Antibody variants against a PadR family transcription regulator

The target is a protein from Bacilli that contains the N-terminal domain of a PadR transcription regulator. Its site is largely helical, with adjoining strands and loops, and combines exposed hydrophobic side chains with several basic ones.

The target sequence is: MIPSQMLKGLLEGAILKIIQQEETYAYEISKKLNSYGFGEISEGTIYPIILRLQSNKYIKGQQKPSPQGPKRKYYTLTNEGVEQLAQFKQNWESLSKALNKLL

The starting binder is an antibody Fv: VH: QVQLQQSGPRLVRPSQTLSLTCAISGDSITGDDKSYSWIRQSPSRGLEWLGRTLLGLFQTNYYAVSVKSRITVNPDTSRNQFTLQLNSVTPEDTALYYCARDDVPTRDNPMSVYWGQGTLVTVSS VL: QSALTQPASVSGSPGQSITISCTGTSSDVEELDDVSWYQQHPDKAPKVLLYDDSQRASGVSSRFSGSKSGNTASLTISGLQAEDQADYHCSSILAGFRQVFGGGTKLTVL

Computed backbone of the complex, before any changes:
């Protein structure tokens, strides 16, 4: 199990990448994180991260109709979000190279 | 049923620290499905958010810019409560103070917000 | 001043629809995000009506609806009833995950 302190800051980048892959909403993000091996990350953890990404203008939400239920807010990356994800990827590559060299 | 019960002084002198407590009954304060806030309403009217604490996977605090140099929100899981400490108060901090719990919305559950009863705090010399 | 501007008061008759606006007024509020609406009766704590721009909170009547475009959000109350007489507050989440409230609107039901 990945310690929560190691996940801090990494989930934002992972969520941005998941949103880049396809327009999606909080429940589906939770399922995808688990499928990648991040462990069970609840909607309760993801929702505040989503709000922060949106308030920083990295993602944009749009309410979409549902055939038989309430509308769901789907998210896509903004131009700023794409740049943030690119920076995250660079930072991760640098960190992982440094750590792999030491370990 | 979740209930939020506030306690604390109703009169505080300028330059002292205002301390308020919000005790939760009917549920644990732990978990990532809820967040806890302090909000005040001034005599000139208007709601002002002061800060928020998240207690889930990441324990994180967010504070309003206007008070961030003076505010601390502390959870106490052993007593199932959380506190507000506001340092160096002035008469401008006179307000009706509320604690609140936001239940994070999920696929199956819309948001709910539970409020304490409110504590009117006067700051005067 | 508040970062969000609301009209000081609005009024309507039973059965009518009314709309309360909420507009960003500072350089920090170029576009509203995660708009919430609260109802507050005299001497009571606020009650959340809407969150995330237009989602109804638990137990809230479908008579309450919300919309948002750019830096302006609206709360619409249809089929106005006497018990809707209250103060209404909007809020939004700004950069840095900071919450701000509007100044409030007093709704009178005549």
């Amino acid at each position: 199990m990945i310690p929560s302190q190691m996940l801090k800051g990494l989930l934002e980048g992972a969520i941005l990448k998941i949103i880049q892959q396809e327009e999606t909403y909080a429940y589906e993000i939770s399922k995808k994180l688990n499928s990648y091996g991040f462990g069970e990350i609840s909607e309760g953890t993801i929702y505040p991260i989503i709000l922060r990404l949106q308030s920083n203008k990295y993602i944009k939400g749009q309410q979409k109709p549902s055939p038989q239920g309430p509308k769901r807010k789907y998210y896509t990356l903004t131009n700023e979000g794409v740049e943030q994800l690119a920076q995250f990827k660079q930072n991760w590559e640098s960190l992982s190279k440094a750590l792999n060299k030491l370990l | 049923q979740v209930q939020l019960q506030q306690s604390g002084p109703r009169l505080v002198r300028p330059s002292q620290t205002l301390s308020l407590t919000c005790a939760i009954s009917g549920d644990s304060i732990t978990g990532d499905d809820k967040s806890y806030s302090w909000i005040r309403q001034s005599p000139s009217r208007g709601l002002e958010w002061l800060g928020r604490t998240l207690l889930g996977l990441f324990q994180t605090n967010y504070y309003a810019v206007s008070v961030k140099s003076r505010i601390t929100v502390n959870p106490d899981t052993s007593r199932n409560q959380f506190t507000l400490q506001l340092n160096s108060v002035t008469p401008e901090d006179t307000a009706l103070y509320y604690c609140a719990r936001d239940d994070v919305p999920t696929r199956d559950n819309p948001m709910s917000v539970y409020w304490g009863q409110g504590t009117l705090v006067t700051v005067s010399s | 001043q508040s970062a969000l501007t609301q009209p000081a008061s609005v009024s309507g008759s039973p059965g009518q629809s009314i709309t309360i606006s909420c507009t960003g007024t500072s350089s920090d509020v170029e576009e509203l995000d995660d708009v919430s609406w609260y109802q507050q009766h005299p001497d009571k704590a606020p009650k959340v009506l809407l969150y995330d721009d237009s989602q109804r909170a638990s137990g809230v009547s479908s008579r309450f609806s919300g919309s948002k475009s750019g830096n302006t959000a609206s709360l619409t109350i249809s089929g106005l009833q006497a018990e809707d007489q209250a103060d209404y507050h909007c809020s939004s989440i700004l950069a840095g995950f900071r919450q701000v409230f509007g100044g409030g609107t007093k709704l009178t039901v005549l």

All structures and binding outcomes here are predictions, with no experiment behind them. Heavy and light chain residues carry the prefixes H: and L:, target residues carry none, and numbering is sequential along each chain. Each round mutates the parent sequence, the best design so far, and is compared with it.

Round 1 introduces L:D34N in CDR-L1, and predicted affinity is higher. The asparagine rests against L51, as the aspartate does. Elsewhere, L:D52 trades its salt bridge with K73 for packing and a hydrogen bond with Y47, and H:R107 gains a backbone hydrogen bond to R72. A neutral amide is probably easier to bury beside leucine than a carboxylate of the same size. The mutation is carried forward.

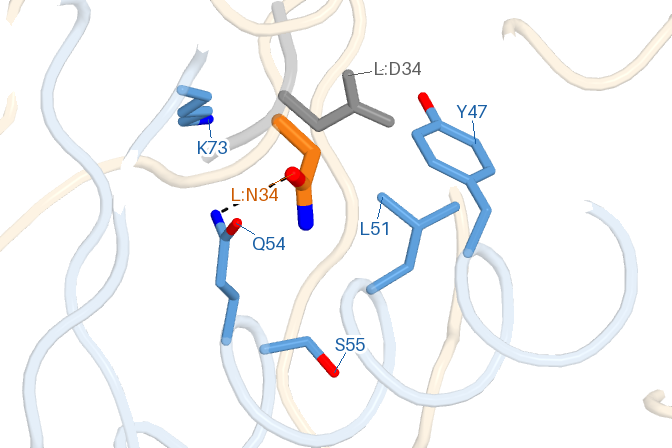
L:D34N is shown with the old side chain gray, the new one orange, and target residues Y47, L51 and K73 blue. These views use one predicted model apiece and draw its polar contacts as dashes; the text goes by what most predictions agree on, which may be fewer bonds.

Round 2 combines H:L57Q, H:V104N, L:D52E and L:F97M, and predicted affinity is far lower. The variant cannot be placed reliably, so only the old contacts offer clues. H:L57 lies against S4 and T45, H:V104 against G44 and Y47, and L:F97 against L51 and R52. Altering all this packing while lengthening L:D52, another partner of Y47, may disturb too much of the fit.

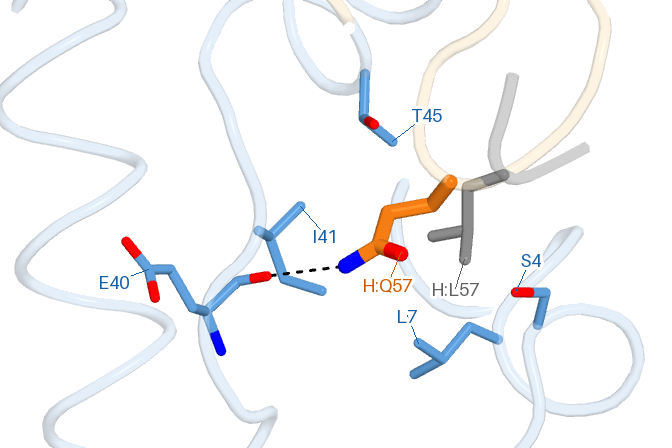
H:L57Q is shown near target residues S4, L7 and T45.

With H:R107E, L:N34D, L:L94A and L:F97G, round 3 gives much lower predicted affinity and no dependable model of the complex. In the parent sequence, H:R107 of CDR-H3 hydrogen bonds to Y27 and has a backbone bond with E43, which a glutamate might repel. Glycine removes the ring covering L51 and R52, and L:N34D reverses round 1. Their separate costs are unknown.

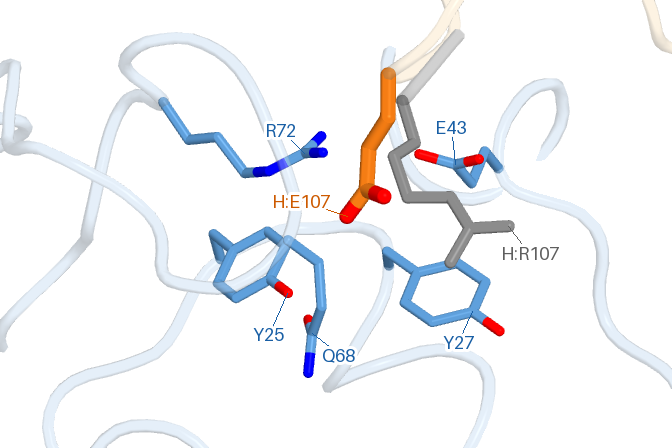
H:R107E is overlaid on the earlier design's pose, beside target residues Y27, E43 and R72.

Round 4 makes L:A95K in CDR-L3, leaving predicted affinity about the same. The alanine only grazes S55 and N56. The lysine forms a backbone-to-backbone hydrogen bond with S55, while L:L94 loses its own bond to that residue and H:R107 loses its backbone bond to R72. The new charge finds no partner, and the parent sequence stays.

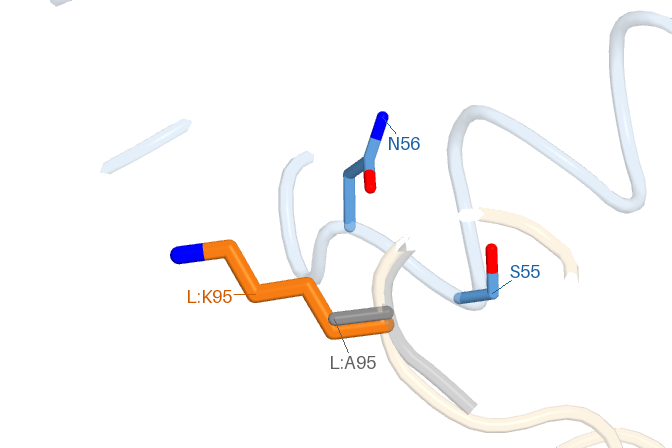
L:A95K appears beside target residues S55 and N56.

Round 5 brings H:R107W, L:D33E, L:Y51V and L:A95T together, and predicted affinity falls sharply. Tryptophan preserves the packing against Y27 and R72 but lacks the hydrogen bond to Y27. L:E33 bonds to Q54 and gives up the salt bridge with K57, while framework position L:51 loses its slight contact with Y47. The bond from L:D52 to Y47 and the packing of L:N34 against L51 also disappear, suggesting widespread damage.

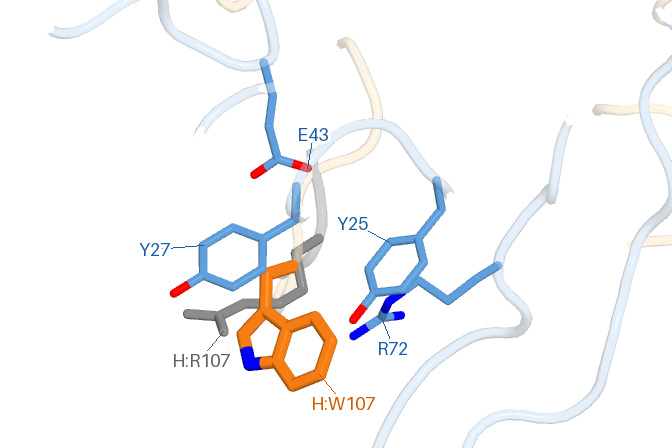
H:R107W is drawn with target residues Y27, E43 and R72.

In round 6, H:T106G, H:R107K, L:E31Y and L:D53Q yield far lower predicted affinity, with no trustworthy placement of the antibody. The light chain mutations remove the acids that pair with K60 and K73. In CDR-H3, glycine removes the side chain touching E43, and lysine keeps the charge of arginine without its flat guanidinium group. Either set of changes could contribute.

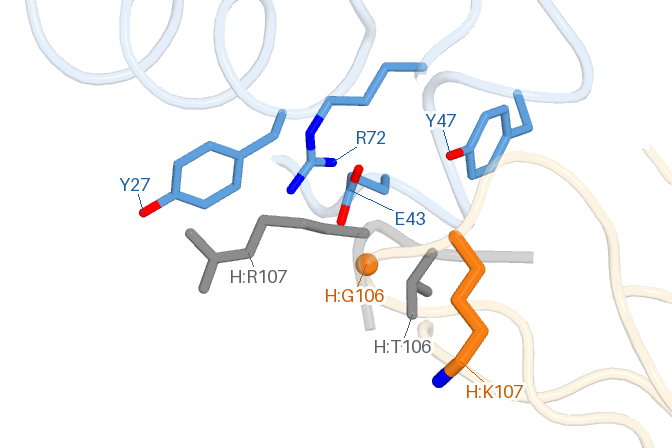
H:R107K and H:T106G are shown with target residues Y27, E43 and R72.

Round 7 pairs H:T60E with L:A95K, and predicted affinity is higher. The threonine in CDR-H2 only brushes K8, whereas glutamate forms a salt bridge with R52. L:K95 again takes over the backbone bond to S55. Because L:A95K alone makes little difference, the new charge pair is the likely source of the gain. Both mutations enter the parent sequence.

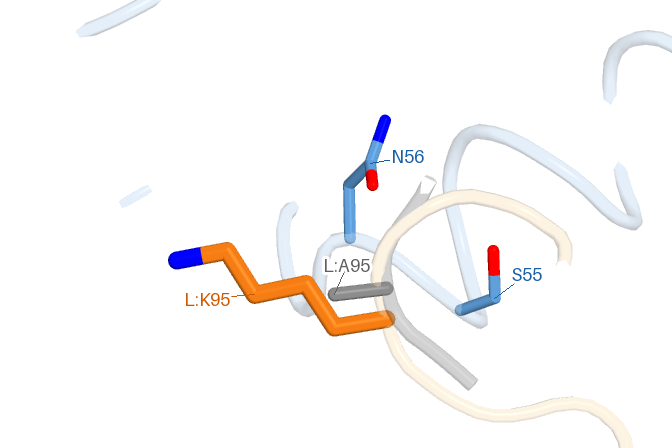
L:A95K is drawn next to target residues S55 and N56.

Round 8 tests H:D32S and L:N34Q, and predicted affinity is much lower. The serine in CDR-H1 retains hydrogen bonds to S42 and T45, and the glutamine still touches L51 while reaching Q54. However, L:E31 and L:D33 lose their bonds to K57, and L:D52 exchanges its hydrogen bond to Y47 for a salt bridge with K73. The longer amide may displace its neighbours, although neither mutation is tested alone.

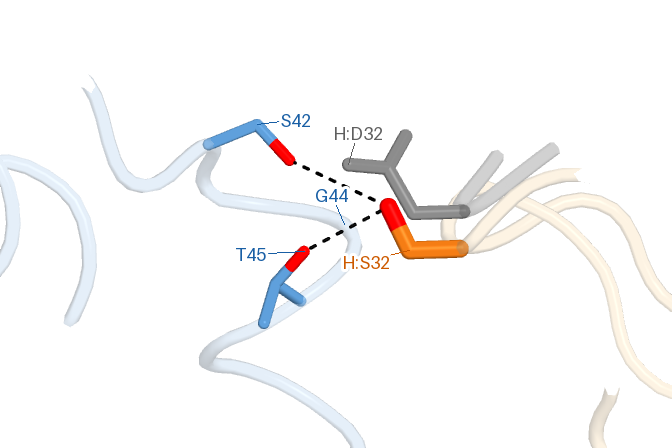
H:D32S is shown among target residues S42, G44 and T45.

H:P105M and L:Q55N, in round 9, lower predicted affinity greatly. Methionine meets Y47 as proline does, but H:V104 loses contact with G44, perhaps because proline helps hold CDR-H3 in shape. In CDR-L2, the shorter asparagine keeps the bond to the K71 backbone and touches P70, but no longer bonds to Q63. Light chain packing against L51 and Y47 also suffers.

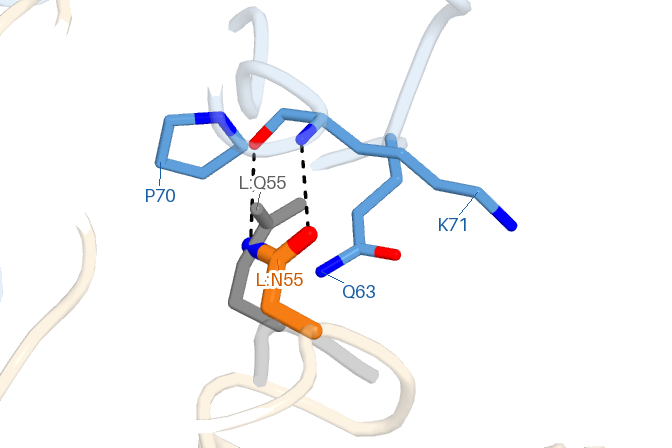
L:Q55N appears with target residues Q63, P70 and K71.

Round 10 applies H:D32S, H:L57I, H:R107Y and L:G96N, and predicted affinity is lower. This time the serine fails to hold the hydrogen bonds to S42 and T45, and the tyrosine lies against Y27 without bonding to it. Isoleucine and asparagine preserve the contacts of their predecessors. The missing polar contacts plausibly outweigh the packing gained elsewhere.

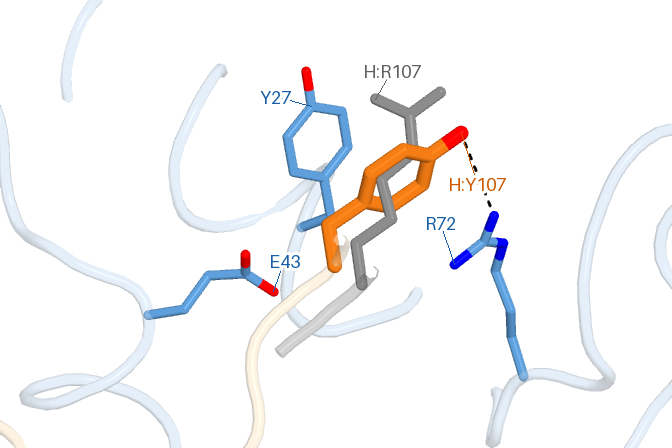
H:R107Y is shown beside target residues Y27, E43 and R72.

For H:M111Y with L:K95L in round 11, predicted affinity is far lower and the binding geometry is uncertain. H:M111 in CDR-H3 scarcely reaches Y47, and L:K95 bonds to S55 through its backbone, so the old contacts do not explain so large a loss. A bulkier residue might reshape the heavy chain loop.

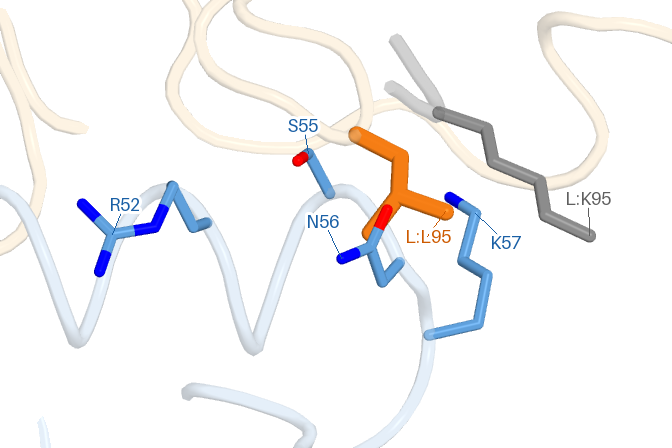
L:K95L is overlaid on the earlier design's pose, near target residues S55, N56 and K57.

Round 12 combines H:D33N, H:L54Y, H:L57T and L:E31D, giving higher predicted affinity. In CDR-H2, threonine gives up leucine's contact with S4 but adds a hydrogen bond to T45, and tyrosine takes over the packing against P48. Aromatic rings often suit proline, and a small hydroxyl side chain pairs readily with threonine, so both may help. H:N33 has no persistent target contact, and L:D31 keeps the backbone bond to K57 without the salt bridge to K60. Nearby, H:F58 now reaches T45 and L:N34 bonds to Q54. Credit cannot be divided, and all four mutations are carried forward.

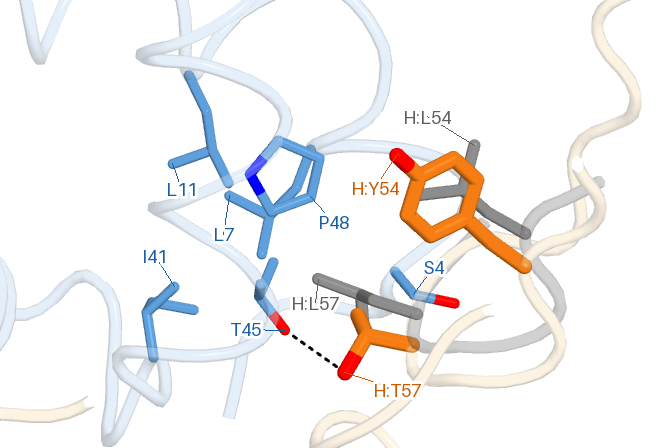
H:L57T and H:L54Y are drawn with target residues S4, T45 and P48.

Round 13 makes L:D33M and L:G96T, and predicted affinity is lower. Methionine lies along Q54 and S55 but cannot replace the salt bridge to K57, and L:D31 also loses its bond to that lysine. Position L:96 remains marginal to the interface. The loosened hold on K57 is a likely cause, despite a new backbone bond between L:F97 and S55.

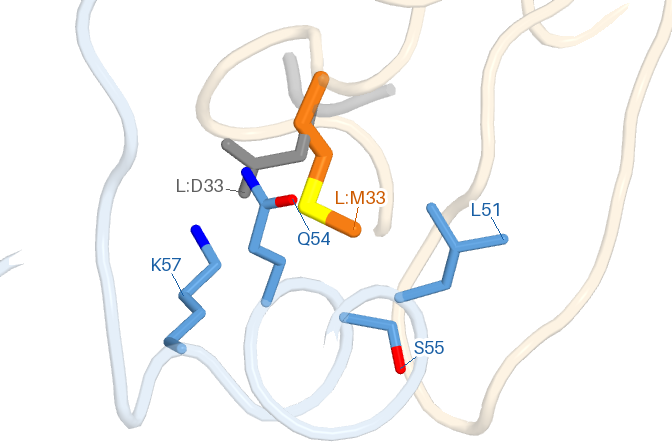
L:D33M is shown near target residues Q54, S55 and K57.

With H:T106H, H:R107Q, L:D53Q and L:F97I in round 14, predicted affinity drops steeply and no reliable complex emerges. The replaced residues engage E43, Y27, K73 and the L51 and R52 surface, respectively. Losing the arginine, a salt bridge and an aromatic ring together probably weakens several anchors at once.

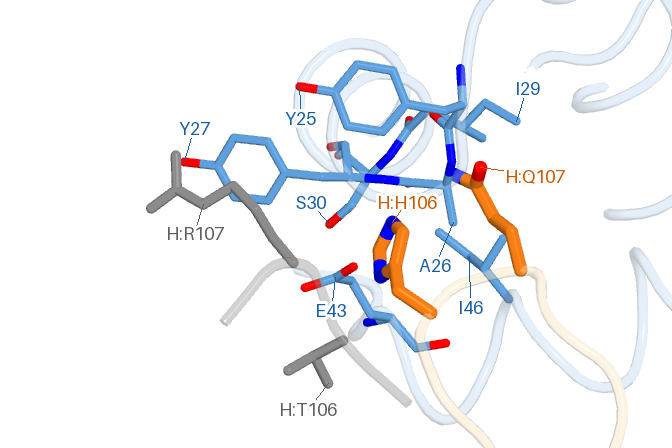
H:R107Q and H:T106H are overlaid on the earlier design's pose, near target residues Y27 and E43.

Round 15 introduces H:F58V, H:P105K, L:D53G and L:L94N, and predicted affinity is far lower, with the antibody's position unresolved. In the parent sequence, H:F58 of CDR-H2 spans S4, L7, K8, L11 and T45, a patch that valine is probably too small to cover. The variant also puts a charge where proline meets Y47 and removes the acid paired with K73.

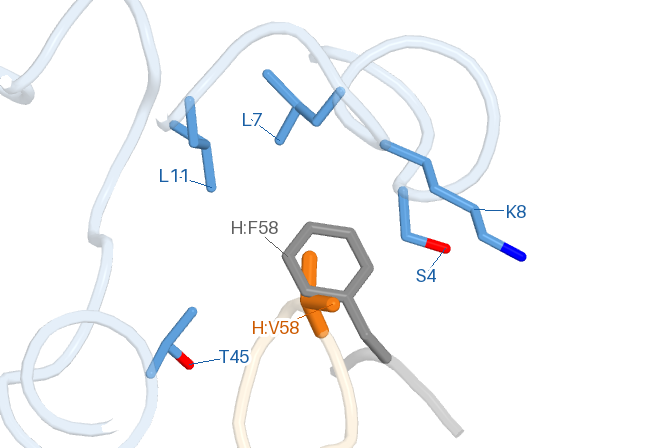
H:F58V is drawn among target residues S4, L7, K8, L11 and T45.

Round 16 tests L:L94F alone, and predicted affinity is essentially unchanged. Leucine and phenylalanine both merely skim S55, so the larger ring in CDR-L3 appears to have nothing more to cover. The parent sequence keeps its leucine.

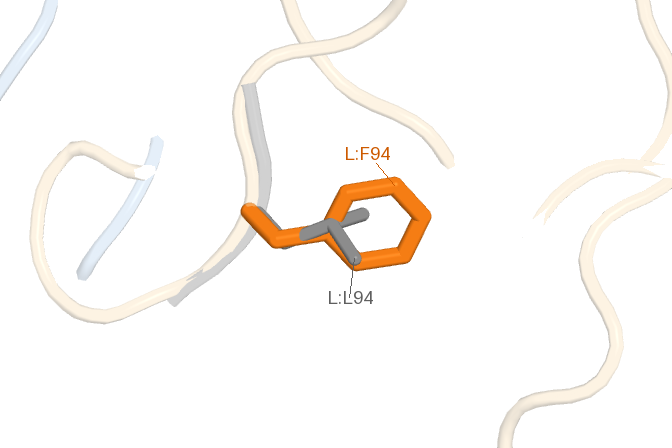
L:L94F is shown with no target residue close enough to draw.

In round 17, H:Y54F and L:D33Y give lower predicted affinity. Phenylalanine still sits against P48. The new tyrosine touches Q54, S55 and K57, but the salt bridge from this position disappears along with the backbone bond from L:D31. Although L:E30 now pairs with K57, the result agrees with round 13 in suggesting that extra packing is a poor substitute for this aspartate.

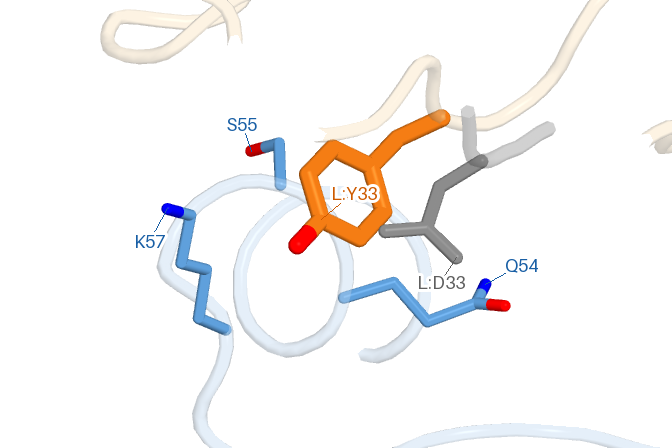
L:D33Y appears beside target residues Q54, S55 and K57.

Round 18 combines H:F58L, H:V104Q, H:T106Y and L:D52E, and predicted affinity is much lower. The modelled complex is too uncertain to assign new contacts. The mutations remove the ring beside L7 and L11, add bulk near E43, and lengthen side chains that meet Y47. Round 2 also alters H:V104 and L:D52, which hints at a tight fit around Y47 without isolating the cause.

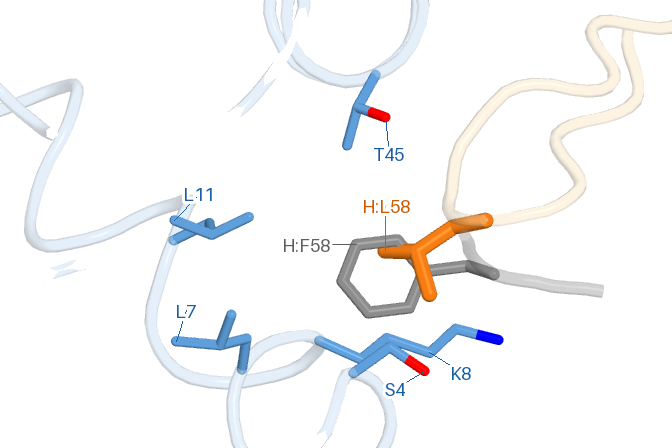
H:F58L is shown with target residues S4, L7, K8, L11 and T45.

The best design is the one from round 12, whose predicted affinity is far higher than that of the start and whose interface is modelled with confidence. It carries H:D33N, H:L54Y, H:L57T, H:T60E, L:E31D, L:D34N and L:A95K.

Its sequence is: VH: QVQLQQSGPRLVRPSQTLSLTCAISGDSITGDNKSYSWIRQSPSRGLEWLGRTYLGTFQENYYAVSVKSRITVNPDTSRNQFTLQLNSVTPEDTALYYCARDDVPTRDNPMSVYWGQGTLVTVSS VL: QSALTQPASVSGSPGQSITISCTGTSSDVEDLDNVSWYQQHPDKAPKVLLYDDSQRASGVSSRFSGSKSGNTASLTISGLQAEDQADYHCSSILKGFRQVFGGGTKLTVL

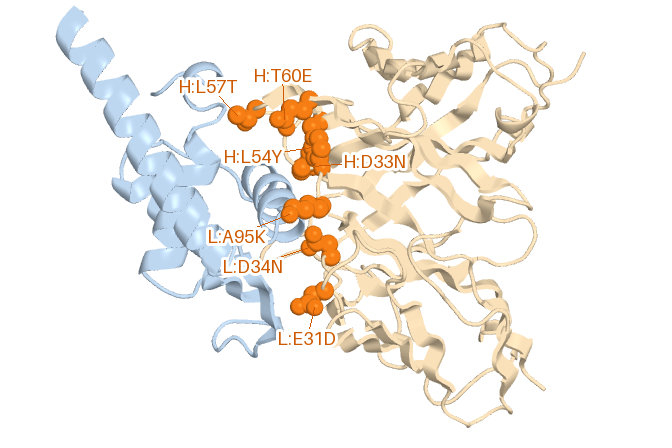
The final complex is shown with the target pale blue, the binder pale orange, and side chains that differ from the start as orange spheres.

The predictions favor a binder that covers the target's helices with closely fitting aromatic and hydrophobic side chains: H:F58 at L7 and L11, H:Y54 at P48, H:V104 and H:P105 at Y47, and L:F97 at L51 and R52. They also favor acids facing its basic residues, with H:E60 at R52, L:D33 at K57 and L:D53 at K73. Hydrogen bonds complete the interface, from H:D32 and H:T57 to T45, H:R107 to Y27, L:D52 to Y47 and L:Q55 to Q63.

The clearest individual preferences are for the small, neutral L:N34 beside L51 and for the acidic H:E60, since the others rest on grouped mutations. Peripheral positions accept L:L94F and L:A95K with little effect. The predictions argue against removing the paired acids, shrinking H:F58 or L:F97, replacing H:R107, or altering the length of well-placed polar side chains, because even chemically conservative changes recur among the variants with lower predicted affinity.